Designing a minibinder against the KH-like domain of the GTPase Der

Target, the KH-like domain of Der from Bacillus thuringiensis: IRIQTNVLNDVIMDAVAMNPTPTHNGSRLKIFYATQVAVKPPTFVVFVNDPELLHFSYERFLKNRLRESFGFVGTPIHIIARARD

Starting binder: SREAELMREIRRLLRRAERRPGAFVDEIADALVRIRRVSEDGDEARQAFNLLDRFGEQNGAEDVRDEIAMRVMERTR

Every structure and binding outcome described here was computed, and none was measured.

1. The first variant was D41L/E62Q/T76D. Binder D41 grazed target F32, E62 lay against target R2, and T76 rested on target F47 and R82, hydrogen bonding to R82 through its backbone. The variant ranked far lower than the start and was dropped. No reliable complex was predicted, so the loss could not be traced to any one substitution.

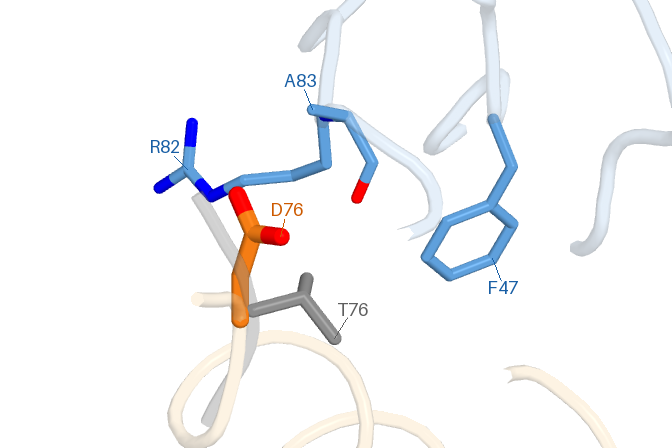
T76D beside target F47, R82 and A83, with the old side chain gray, the new one orange and target residues blue. Dashes in these pictures mark polar contacts in a single prediction; a bond that most other predictions lack is treated as absent in the text.

2. E62W/D63Y/M70L replaced two acids at target R2, where E62 packed and D63 formed a salt bridge, and a methionine lying on target V37. Computed binding went down. W62 and L70 kept their partners, but Y63 made no lasting contact. Removing negative charge near the target arginine may have been the cost.

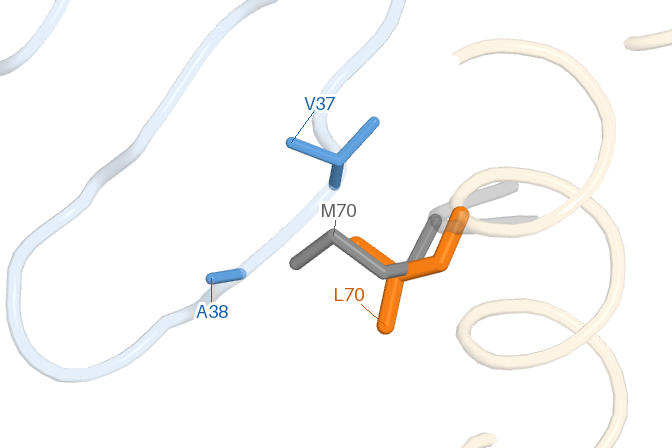
M70L with target V37 and A38.

3. In G42F/R65G, the old glycine only brushed target Y33, while R65 hydrogen bonded to target T5, T35 and the Q36 backbone. Predicted affinity was far lower. F42 reached target F32, Y33 and R84, but G65 held nothing. Losing the polar network, or loosening helix 4 with glycine, may have outweighed the new packing, although neither substitution was tested alone.

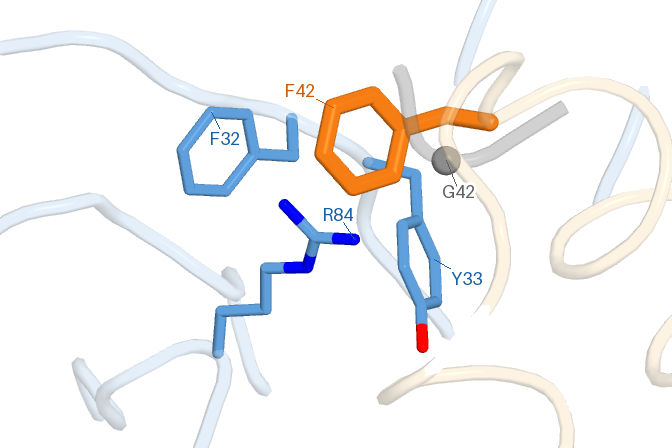
G42F among target F32, Y33 and R84.

4. S39W/R46Q/M70I changed a loop serine skimming target R84, an arginine against target N9 and the methionine on target V37. The ranking hardly moved, and the start remained the best design so far. Each new side chain met the same partner as the old one, and even the large tryptophan found little to touch.

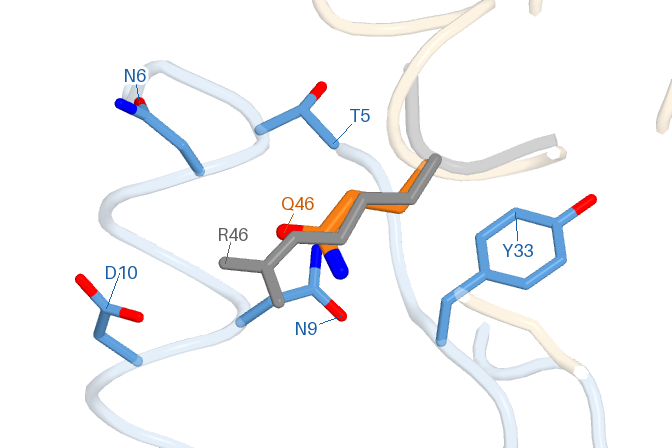
R46Q near target T5, N6, N9 and Y33.

5. R46Y/M70L again replaced the residues lying on target N9 and V37. Computed binding went up, and this became the best design so far. Y46 spread across target T5, N6, N9 and Y33, while L70 stayed on V37. A flat ring covering more surface was a plausible explanation, though the tyrosine's effect was not isolated from the leucine's.

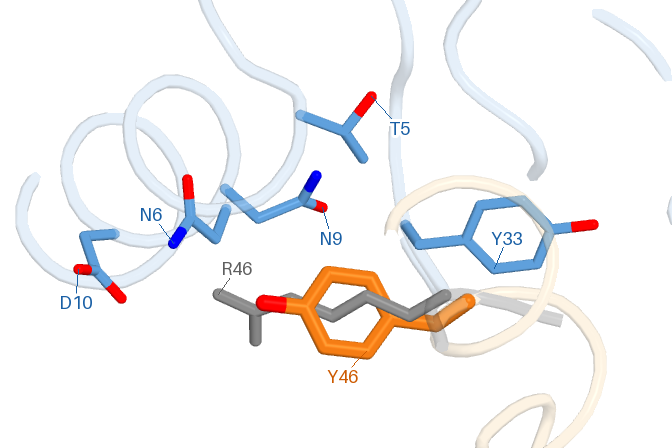
R46Y near target T5, N6, N9 and Y33.

6. A45G removed a helix 3 methyl group that sat against target Y33. The variant ranked slightly higher and was carried forward. G45 only grazed Y33, and binder R36 lost a hydrogen bond to that tyrosine. The contacts did not explain the small gain; perhaps the target ring benefited from extra room.

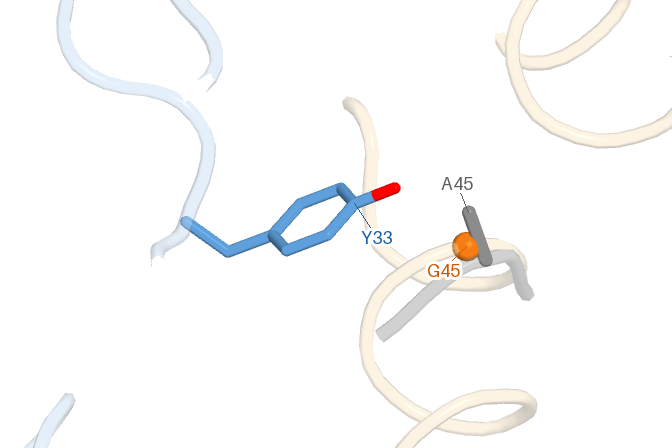
A45G next to target Y33.

7. G42W/R65Y/L70F put aromatic rings in place of the glycine near target Y33, the arginine bonded to target T5, T35 and Q36, and the leucine on target V37. Computed binding went down sharply. The binder could not be placed with confidence. Together, the rings may have been too bulky to fit.

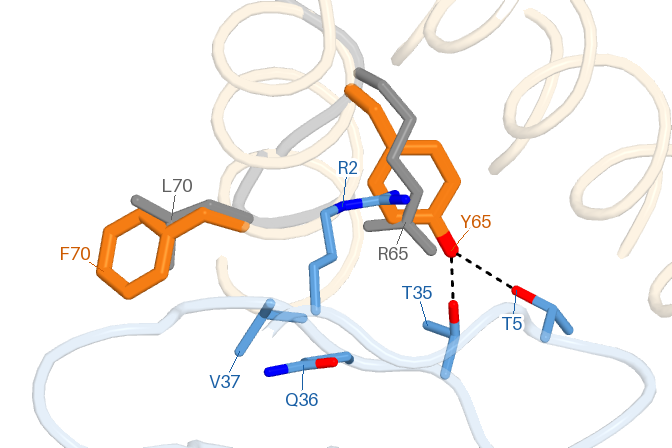
R65Y/L70F with target R2, T5, T35, Q36 and V37.

8. R65H changed only the arginine that bonded to target T5, T35 and the Q36 backbone. Predicted affinity was about the same, and the arginine stayed. H65 packed against target T35 and hydrogen bonded to it and to R2, suggesting that another polar side chain could serve here.

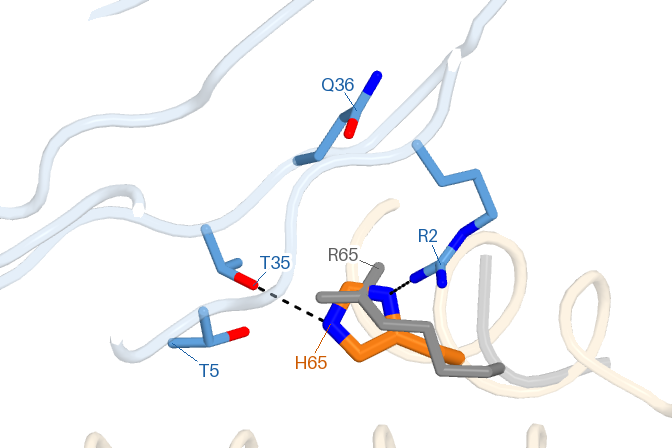
R65H with target R2, T5, T35 and Q36.

9. G45V/T76N altered the glycine beside target Y33 and the threonine that held target R82 through packing and a backbone hydrogen bond. This variant ranked far lower. V45 pressed on target Y33, binder R36 and Y46 both lost that ring, and N76 nearly let go of R82. Crowding by the branched valine, a looser binder tail, or both could have been responsible.

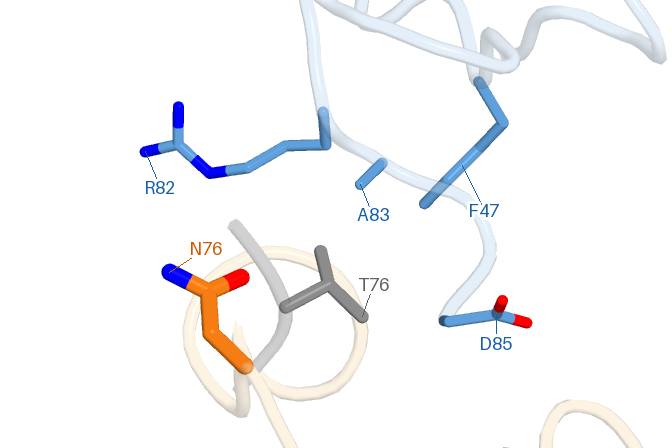
T76N beside target F47, R82, A83 and D85.

10. In F55W/E62G/M73A, binder F55 had no stable partner, E62 lay on target R2, and M73 contacted target V37, V45, I80 and R82. Computed binding was essentially unchanged, and nothing was adopted. A73 kept only V45 and a backbone hydrogen bond to R82, G62 bonded to R2 through its backbone, and W55 stayed unengaged. The methionine's broad packing apparently mattered little or was offset.

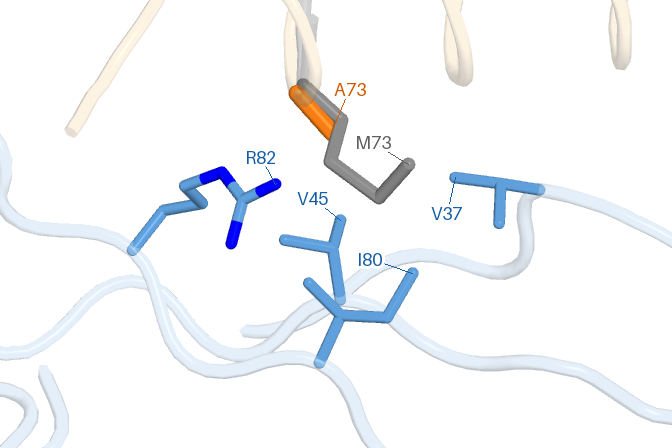
M73A with target V37, V45, I80 and R82.

11. E40D/G45W/R77M changed residues that made only glancing contacts: E40 with target F32 and R84, G45 with target Y33, and R77 with target P51 and the stretch around R82. Predicted affinity was much lower, and no dependable pose emerged. Tryptophan crowding Y33 would fit the earlier results at binder position 45, but the other substitutions could not be excluded.

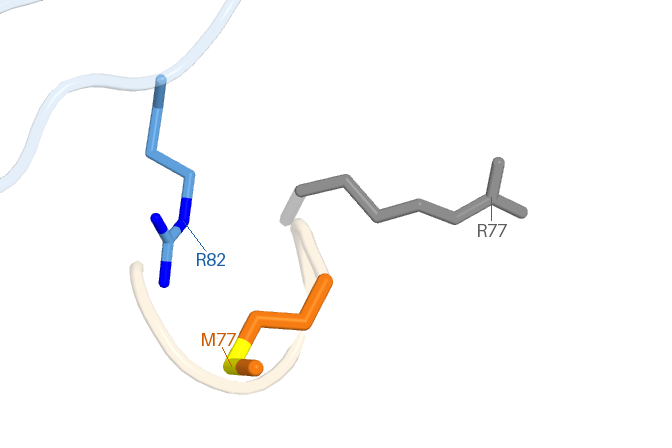
R77M near target R82, with the old binder laid onto the new pose.

12. Y46I/N50L/D66F replaced the tyrosine covering target T5, N6, N9 and Y33, an asparagine then just touching target T5 and N6, and an aspartate salt-bridged to target R2. The variant ranked about level and was not kept. I46 held all but T5, L50 leaned on target N6, and F66 lay along target R2 and Q36 through V39. Added packing may have balanced the lost polar contacts.

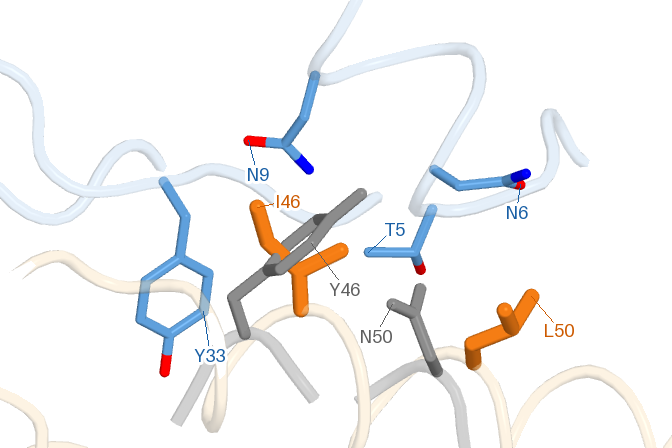
Y46I/N50L with target T5, N6, N9 and Y33.

13. N50Q/D66E/R77I lengthened the asparagine near target T5 and N6 and the aspartate paired with target R2, and replaced the terminal arginine that skimmed the region around target R82. Computed binding went down. Q50 still only brushed N6, E66 kept the salt bridge while reaching target V37, A38 and V39, and I77 made a backbone hydrogen bond to target A83. Binder R36 slipped off target Y33, but the contacts gave no clear reason for the decline.

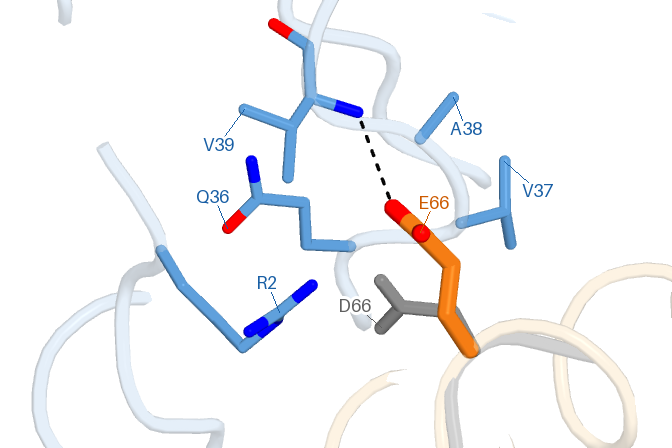
D66E with target R2, Q36, V37, A38 and V39.

14. In R36V/E62G/D63E, binder R36 lay against target Y33, F47 and R84 and bonded to the A83 backbone, E62 touched target R2, and D63 by then had no steady partner. Predicted affinity was higher, making this the best design so far. V36 kept F47 and R84, binder T76 regained target F47, and G62 and E63 only skimmed R2. A compact, uncharged side chain may have suited the surface beside the positive R84, though the gain belonged to the substitutions jointly.

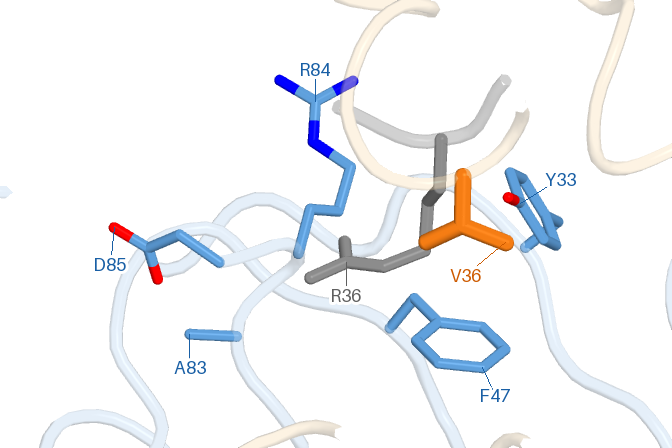
R36V among target Y33, F47, A83, R84 and D85.

15. S39D/Y46F/M73A changed a serine whose backbone bonded to target R84, the tyrosine on target T5, N6, N9 and Y33, and the methionine on target V37, V45, I80 and R82. Computed binding held steady, and the variant was set aside. D39 kept the backbone bond, F46 kept the tyrosine's partners, and A73 packed only against V45. The hydroxyl at binder position 46 appeared dispensable.

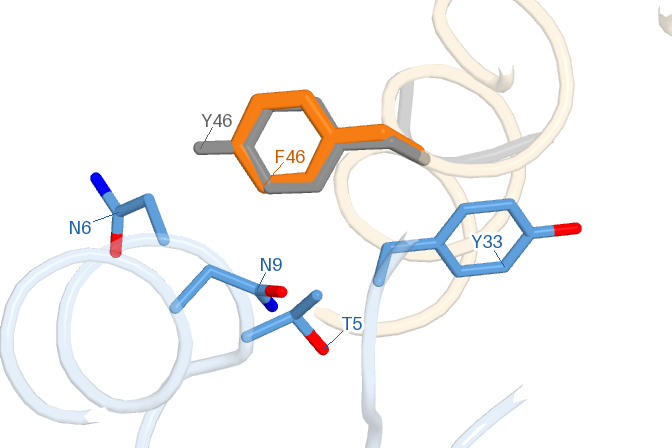
Y46F with target T5, N6, N9 and Y33.

16. D26E/M73A changed an aspartate with no lasting target contact and the same methionine spanning target V37, V45, I80 and R82. Predicted affinity was much the same, so neither was adopted. E26 found no partner, while A73 retained V45 and its backbone bond to R82. As in the other M73A variants, binder D66 picked up target V37, which may have compensated.

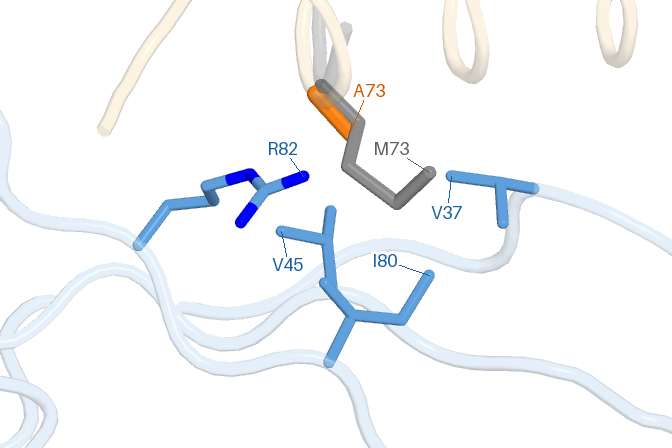
M73A beside target V37, V45, I80 and R82.

The best design overall was variant 14, which carried R36V/A45G/R46Y/E62G/D63E/M70L. It ranked far higher than the start, and its interface was predicted with confidence.

Final binder: SREAELMREIRRLLRRAERRPGAFVDEIADALVRIVRVSEDGDEGYQAFNLLDRFGEQNGAGEVRDEIALRVMERTR

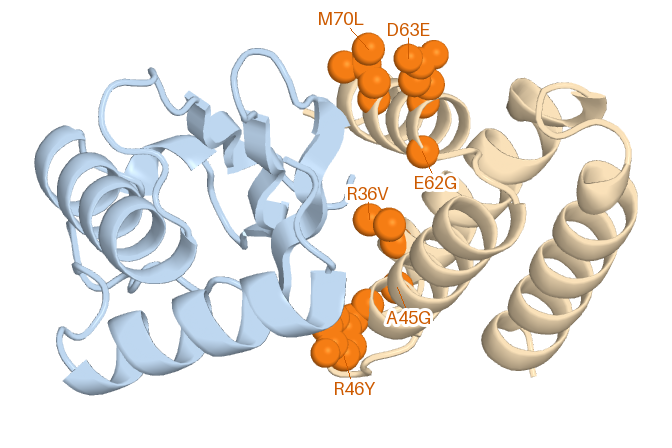
The whole final complex, with the target pale blue, the binder pale orange and side chains that differ from the start as orange spheres.

The predictions favored a binder whose helix 3 covered target T5 and Y33 with broad side chains. Binder Y46 and F49 did this, and phenylalanine or isoleucine at 46 appeared in variants that ranked level. Binder position 45 did best when small, with glycine slightly ahead of alanine. Polar binder residues N50, D53, E57 and R65 supplied hydrogen bonds to target Q4 through N6, T35 and Q36, with histidine a comparable option at 65. F49, D53 and E57 were never varied, so their roles rested on modelled contacts alone.

Toward the target's C-terminus, the favored design placed compact V36 and T76 against target F47 and held target R82 and R84 with hydrogen bonds from the binder backbone. Binder A69 and L70 gave target V37 nonpolar cover, D66 paired with target R2, and position 73 accepted methionine or alanine.

The predictions disfavored variants with bulky residues at binder positions 42 or 45, glycine or tyrosine at 65, or aspartate or asparagine at 76, although each came with other substitutions. Extra contacts alone did not ensure higher predicted affinity.